Target, a putative TetR family transcriptional regulator from Actinomycetes: MRAFSSTSDFEALSMAEIAAQAGVTRRLMYHYFPTKAEFFGAVWEAAHSDLRHKVSTLSAPTVRDRISAALDAYLDFYDEHLALVMIANRSSISADPAVRGPIERDMHSLCNAFLDAAGAQGHARELGIVAFSGWIAFVRASSVGSIVDGRITRAENHKLCMSVIDAAVGTYVDLSRPPR

Starting binder, a 70-residue minibinder: MDKEEREVLALAVYAILLLASDGGISLSQIKSAIKKIEDFMERNNNNDEVIKSLLKRLKKKRDELEEKEK

Predicted complex (target, then binder):
Amino acid sequence: MRAFSSTSDFEALSMAEIAAQAGVTRRLMYHYFPTKAEFFGAVWEAAHSDLRHKVSTLSAPTVRDRISAALDAYLDFYDEHLALVMIANRSSISADPAVRGPIERDMHSLCNAFLDAAGAQGHARELGIVAFSGWIAFVRASSVGSIVDGRITRAENHKLCMSVIDAAVGTYVDLSRPPR
Amino acid sequence: MDKEEREVLALAVYAILLLASDGGISLSQIKSAIKKIEDFMERNNNNDEVIKSLLKRLKKKRDELEEKEK
């Protein structure tokens, strides 16, 4: 699948052009979305809601297995929606609170769910939070490189990402335990 | 402003932008967008004319893509 419009395609569009291409009035677009960043933030929320629900209800023998299944679900989503992933990570709006807010909320919710399942508490949990945040950044970069650049296969990327979480989060938090 | 309506409108507009872009929208992406919009309209008895118009355009493209993949 070819990405929507690379990051540069989205960067080039004004809100007026978005309205024109969609066949809606500028007034309607500005009423709902004062900025392009707010428009994209709303797209992100709409696209990720079902994925968030699916991931939150996964069942697996260990916390690590649950993380592995969640990664599979996210990689499937990224493969189908690469334009969203690219915009969220590499466009000029990626730092805008309207984009970062929804993304960071997703990351926090995911991190807390896995750390709760692992029974992480105290200082070990603080280390786990930092390590998990770094792992999420790794997964995004590695997965874009796999899908866009084609340097490694999906299976190789999944294995790589799981080995990294073992070393990062797994150093401080027991991921081999049954989820609580 | 209804948060869910705002999000559905954003998704519909984005999907239409993909139709216009080089490379377009995949059948999987368009089916997913259509389902979300329809589920929203059904759950809320929503009859917004803009959302309905965007949905109609997406369904037309879905049908075209399905014909090509026969």

The site is a mostly helical surface of the target, with a hydrophobic patch around Met29, Phe33, Phe39, Val43 and Leu84 and acidic residues, including Glu38, Glu45, Asp50 and Glu80, nearby. The binder's first helix lies across the patch, with its other two helices on the flanks. All structures and binding effects here come from calculation, not experiment. Edits are always to the binder, and the starting design serves as the current lead until another replaces it.

Step 1 edits Arg6 to Gly, Leu18 to Phe and Ser21 to Pro, and predicted affinity falls sharply. Arg6 lies against target Tyr32 and Phe33, hydrogen-bonds to the Tyr32 backbone and forms a salt bridge with Glu38. Glycine gives up nearly all of this and may weaken the helix, which probably outweighs Phe18's new contact with target Phe10.

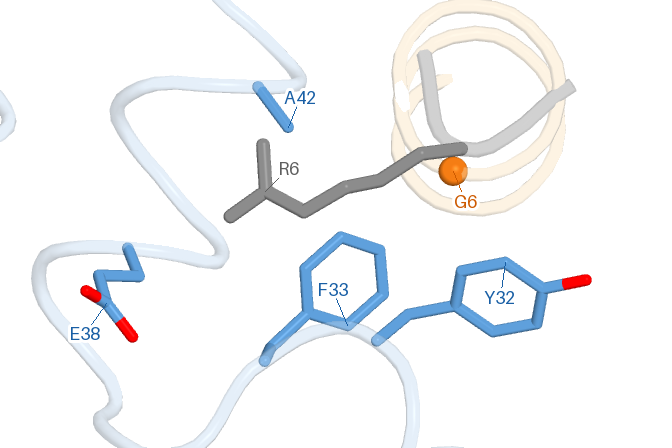
Arg6 to Gly near target Tyr32, Phe33 and Glu38, with the old side chain gray, the new orange and the target blue. In every panel, a dashed line is a polar contact in that particular model; a bond that most other predictions lack is treated as absent in the text.

Step 2, Leu9 to Phe, Tyr14 to Phe and Lys36 to Tyr, leaves predicted affinity about level. Phe9 adds target Val24 and Met29 to its contacts, and Phe14 adds Phe4, Phe39 and Ile87. Tyr36 lacks the lysine's bonds to target Ala46, Ser49 and Asp50, so gains and losses may cancel.

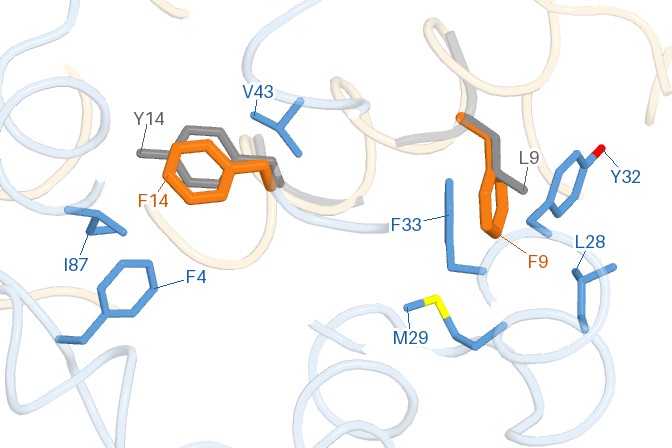
Tyr14 to Phe and Leu9 to Phe with target Met29, Tyr32, Val43 and Ile87.

In step 3, Glu5 to Tyr, Gly23 to Gln and Ser28 to Asp make little difference in silico. Tyr5 settles against target Tyr32 and Gln23 against Arg2, while Asp28 loses the serine's hydrogen bond to Glu80. These look like minor exchanges at the rim.

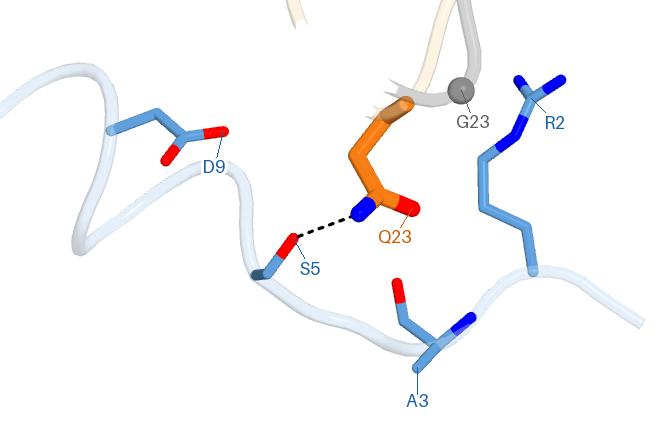
Gly23 to Gln beside target Arg2, Ala3 and Ser5.

Step 4 pairs Glu7 to Val with Tyr14 to Asn and is strongly disfavored by the calculation. Val7 removes a like charge near target Glu45, but Asn14 keeps only Val43, losing Leu84, and the binder shifts. A small polar group probably fills this hydrophobic hollow poorly.

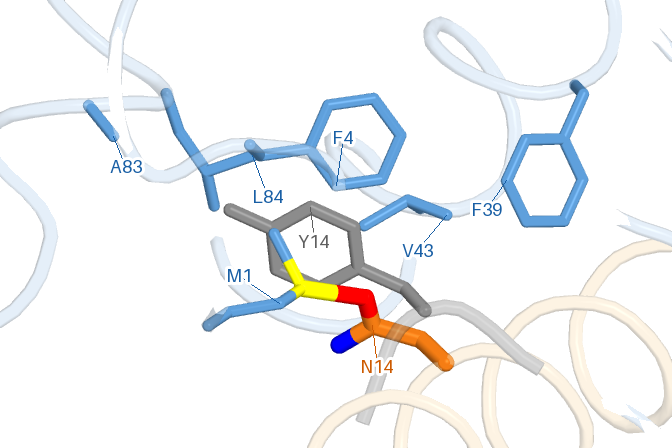
Tyr14 to Asn near target Phe39, Val43 and Leu84.

With Glu7 to Tyr, Gln29 to Leu and Lys36 to Ile, step 5 underperforms badly in silico. Tyr7 keeps the contacts with target Ala42 and Glu45. Leu29 exchanges a hydrogen bond to the target's Glu80 backbone for contact with His81, and Ile36 comes away from the target altogether. Losing both polar links may contribute.

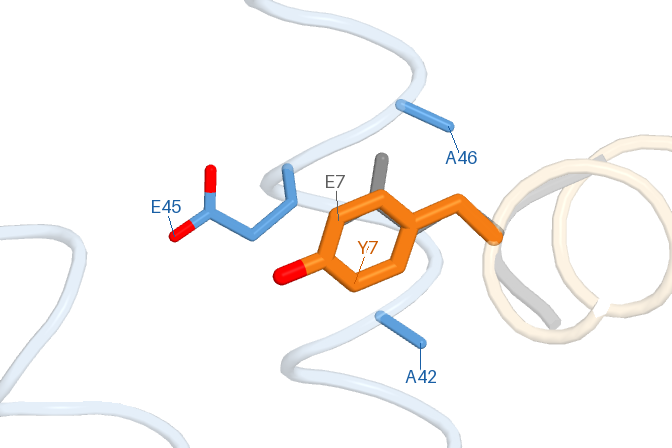
Glu7 to Tyr beside target Ala42, Glu45 and Ala46.

Step 6 edits Glu7 to Gln and Ala10 to Leu, and predicted affinity falls. Ala10 nestles among target Phe33, Phe39, Ala42 and Val43, where leucine seems not to fit. The binder docks differently, with Gln7 at target Leu82 and Ala83 and Leu10 just grazing Glu80.

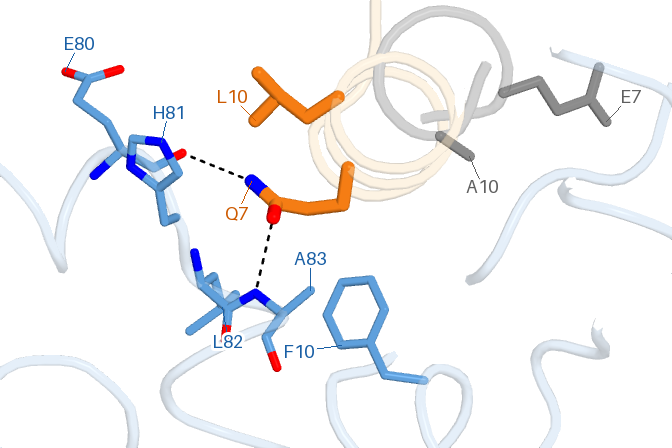
Glu7 to Gln and Ala10 to Leu near target Glu80, Leu82 and Ala83, with the old binder laid onto the new pose.

Step 7, Gln29 to Ser and Arg57 to Asp, is disfavored by the calculation. Ser29 still bonds to the target's Glu80 backbone but packs less, and binder Ser28 loses its bond to Glu80. Asp57 cannot donate the arginine's hydrogen bond to the target's Ala22 backbone. Both flanks appear to loosen.

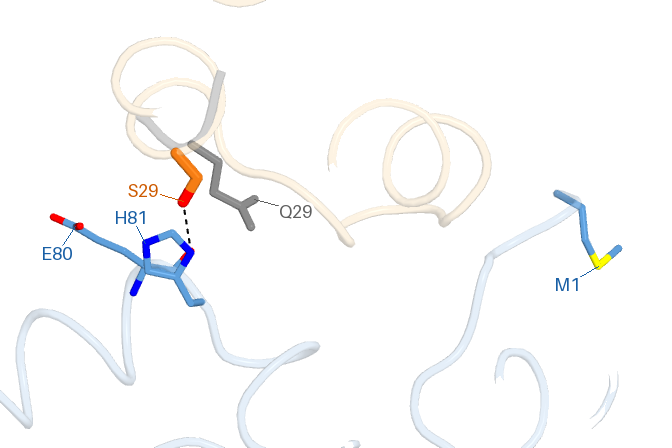
Gln29 to Ser beside target Glu80 and His81.

Predicted affinity falls steeply in step 8, with Ala10 to Phe, Leu17 to Phe and Lys36 to Ile. The calculation finds no reliable placement for the binder, so new contacts cannot be read. Crowding at position 10 is plausible, though Leu17's fit against target Ile18, Gln21 and Phe39 may also suffer.

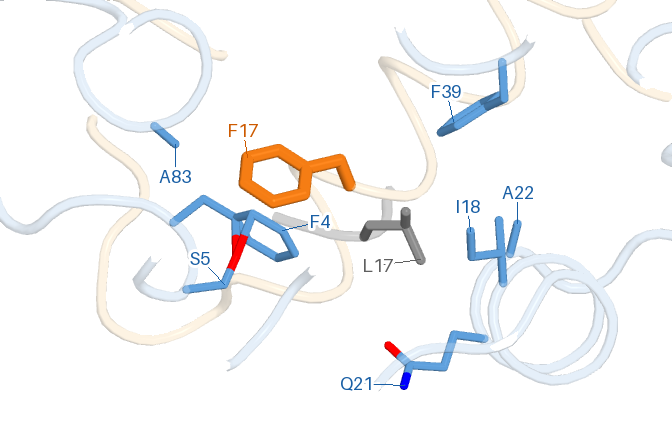
Leu17 to Phe near target Ile18, Gln21 and Phe39, with the variant laid onto the earlier design's pose.

Step 9 makes Tyr14 to Val and Leu17 to Ala, and underperforms by a wide margin in silico. Val14 touches target Phe10, Phe39 and Val43 but loses Leu84, while Ala17 hardly reaches Ile18 or Gln21. Shrinking both side chains likely leaves the patch underfilled.

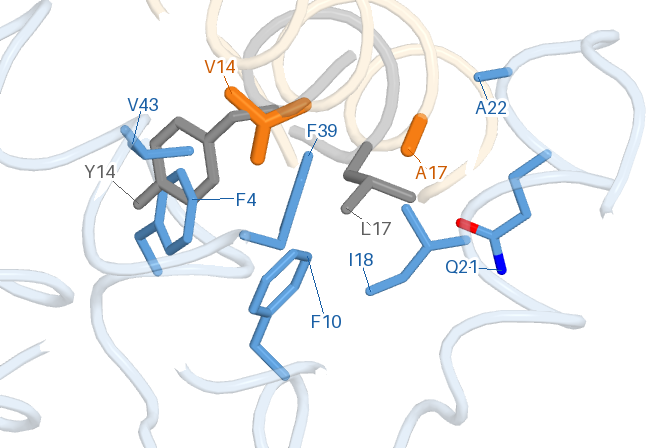
Tyr14 to Val and Leu17 to Ala with target Phe10, Ile18, Phe39 and Val43.

The calculation strongly disfavors step 10, Glu5 to Leu, Glu7 to Tyr and Leu9 to Trp. Leu5 meets target Tyr32, Tyr7 adds Ala46, and Trp9 adds Val24 and Met29. Binder Arg6 and Leu54 lose some packing, but the contacts do not explain so large a drop.

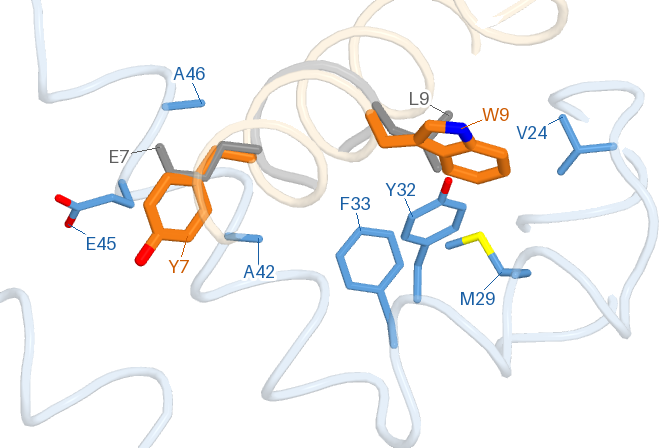
Leu9 to Trp and Glu7 to Tyr with target Val24, Met29, Tyr32 and Glu45.

Step 11, Met1 to Pro and Val13 to Ile, outperforms the current lead in silico and replaces it. Pro1 keeps target His31 and Tyr32, while Ile13 keeps Ala22 and Phe39 but loses Met29. Binder Glu5 gains a hydrogen bond to target Tyr32, and Arg57 one to the Gln21 backbone. The helix may sit better, though neither edit can be credited alone.

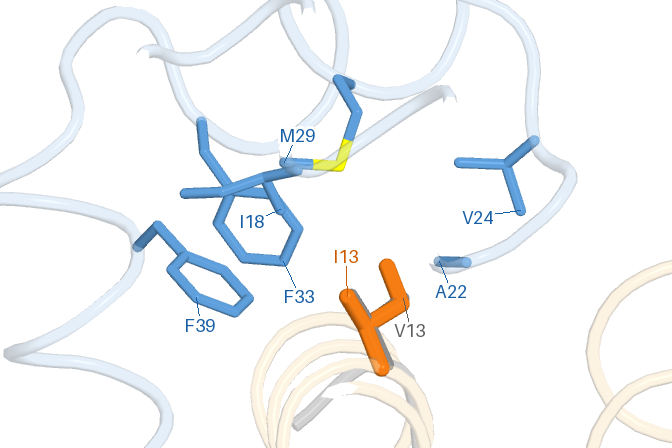
Val13 to Ile among target Ala22, Met29 and Phe39.

In step 12, Ala10 to Ile, Ile13 to Leu and Ser21 to Lys, predicted affinity falls. The binder takes another pose, with Ile10 out of its pocket and brushing target Glu80 and His81, and Leu13 and Lys21 making no lasting contact. Again, extra bulk at position 10 is the likely cause.

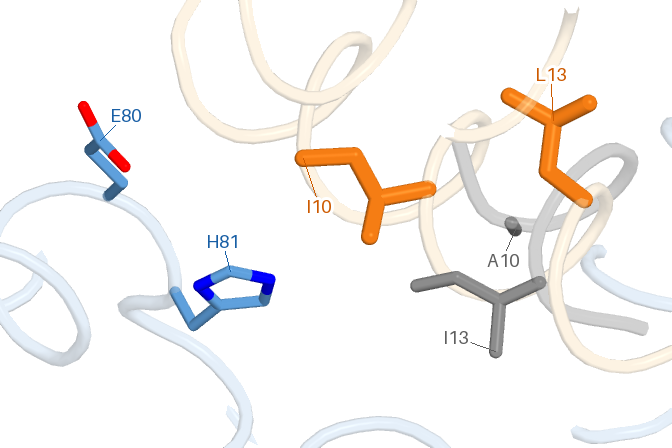
Ala10 to Ile and Ile13 to Leu near target Glu80 and His81, with the old binder laid onto the new pose.

Step 13 edits Leu11 to Tyr, Tyr14 to Phe and Ile16 to Val, and predicted affinity rises, making this the current lead. Tyr11 extends beyond target Ala46 to Ala47 and His81. Phe14 gives up a hydrogen bond to the target's Leu84 backbone but adds Phe10, Phe39, Phe40 and Ile87, and Val16 rests on Ala22. Fuller hydrophobic packing probably helps, though Phe14 brings no net gain with its partners in step 2.

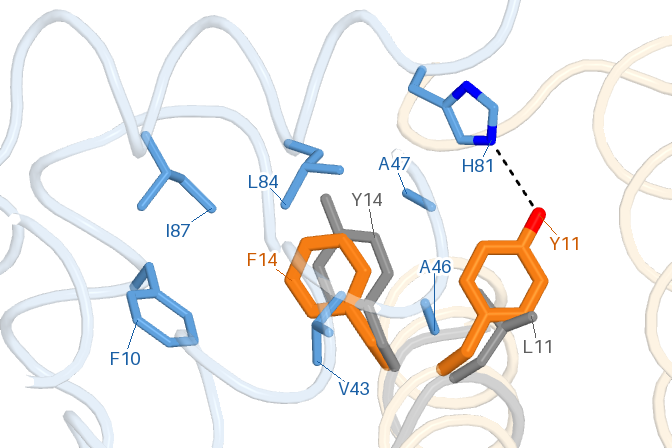
Tyr14 to Phe and Leu11 to Tyr with target Phe10, Val43, Ala47, His81 and Ile87.

The calculation is indifferent to step 14, Leu9 to Phe, Lys36 to Tyr and Val50 to Thr. Phe9 adds target Leu28 and Thr50 adds Val24. Tyr36 stays against target Ala46 without the lysine's polar bonds, which the extra packing may offset.

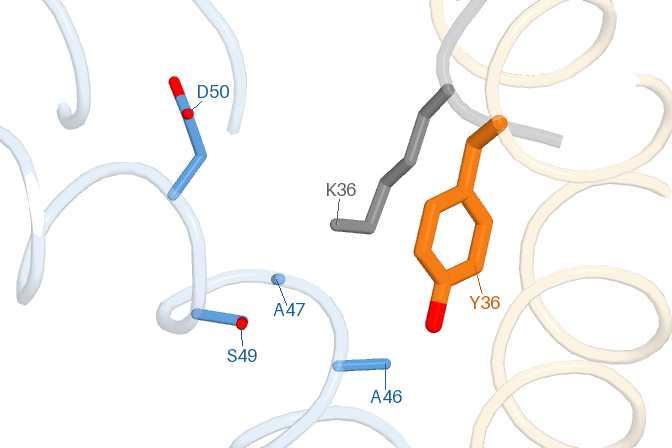
Lys36 to Tyr beside target Ala46, Ser49 and Asp50.

Step 15, Val8 to Ala, Leu19 to Met and Lys36 to Tyr, holds predicted affinity roughly steady. Positions 8 and 19 scarcely meet the target before or after. Tyr36 lies on target Ala46 and Ser49, suggesting that a ring can stand in for the salt bridge to Asp50.

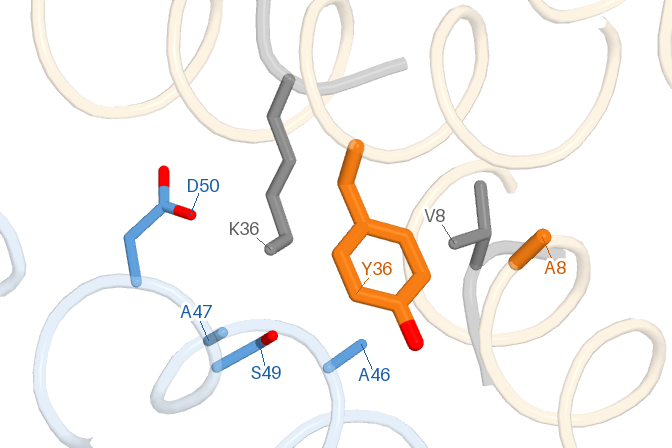
Lys36 to Tyr and Val8 to Ala near target Ala46, Ser49 and Asp50.

With Leu9 to Phe and Ile25 to Val, step 16 underperforms in silico. Phe9 contacts target Leu28 and Tyr32 just as in step 14, and position 25 stays off the target, so the contacts offer no clear cause. The smaller valine might weaken the binder's own packing.

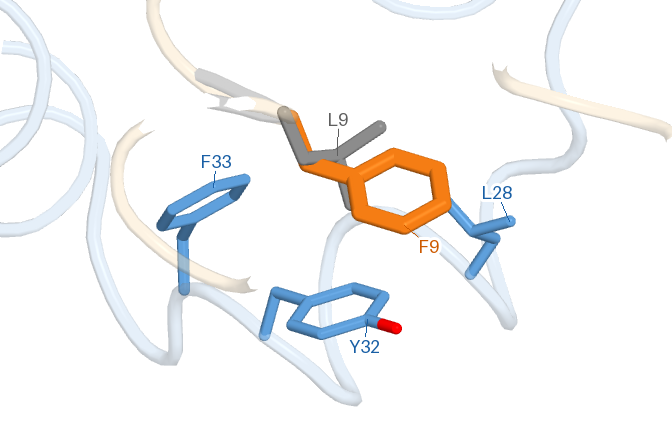
Leu9 to Phe with target Leu28, Tyr32 and Phe33.

Step 17 edits Ala20 to Gly, Asp22 to Glu and Val50 to Thr, with no real change in predicted affinity. Gly20 gives up only a faint touch on target Gln21, and position 22 remains clear of the target. Thr50, similar in shape to valine, keeps target Leu28.

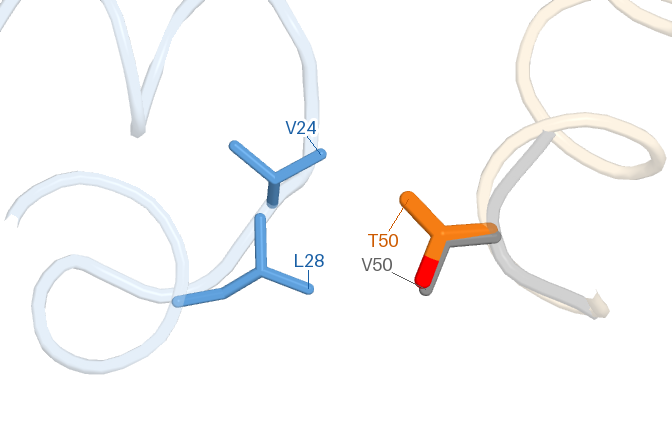
Val50 to Thr beside target Val24 and Leu28.

The best design comes from step 13 and carries Pro1, Tyr11, Ile13, Phe14 and Val16. It outperforms the start in silico, with a confidently predicted interface: PDKEEREVLAYAIFAVLLLASDGGISLSQIKSAIKKIEDFMERNNNNDEVIKSLLKRLKKKRDELEEKEK

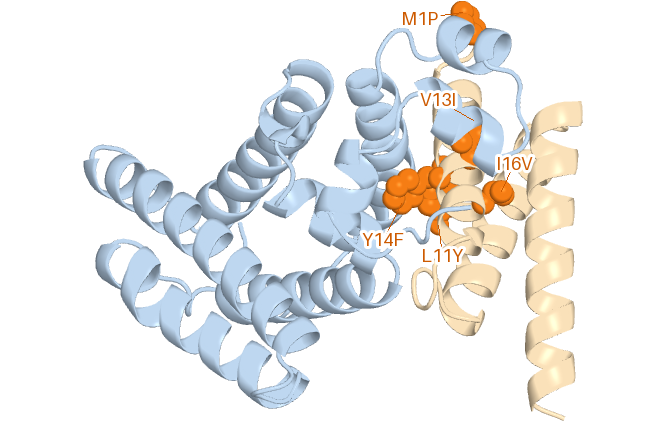
The whole final complex, target pale blue and binder pale orange, with side chains that differ from the start as orange spheres.

The predictions favor a first helix that fits the hydrophobic patch closely, though every step combines edits, so single-position preferences are inferences. Binder position 10 should stay as small as alanine against target Phe33, Phe39, Ala42 and Val43, since every larger residue tried comes with a changed or unresolved pose. Position 14 wants an aromatic ring by target Val43 and Leu84, rather than asparagine or valine. Around these, the favored set is Tyr11 toward target His81, Ile13 on Ala22 and Phe39, and a mid-sized Leu17 on Ile18.

On the flanks, the predictions favor keeping binder Arg6 at target Tyr32, Gln29 near Glu80 and Arg57 at the Gln21 and Ala22 backbone. Position 36 accepts lysine or tyrosine, while isoleucine appears only in heavy losses. Every design that replaces binder Glu7 fares worse despite its like charge with target Glu45, and added bulk at position 9 brings more contact without higher predicted affinity.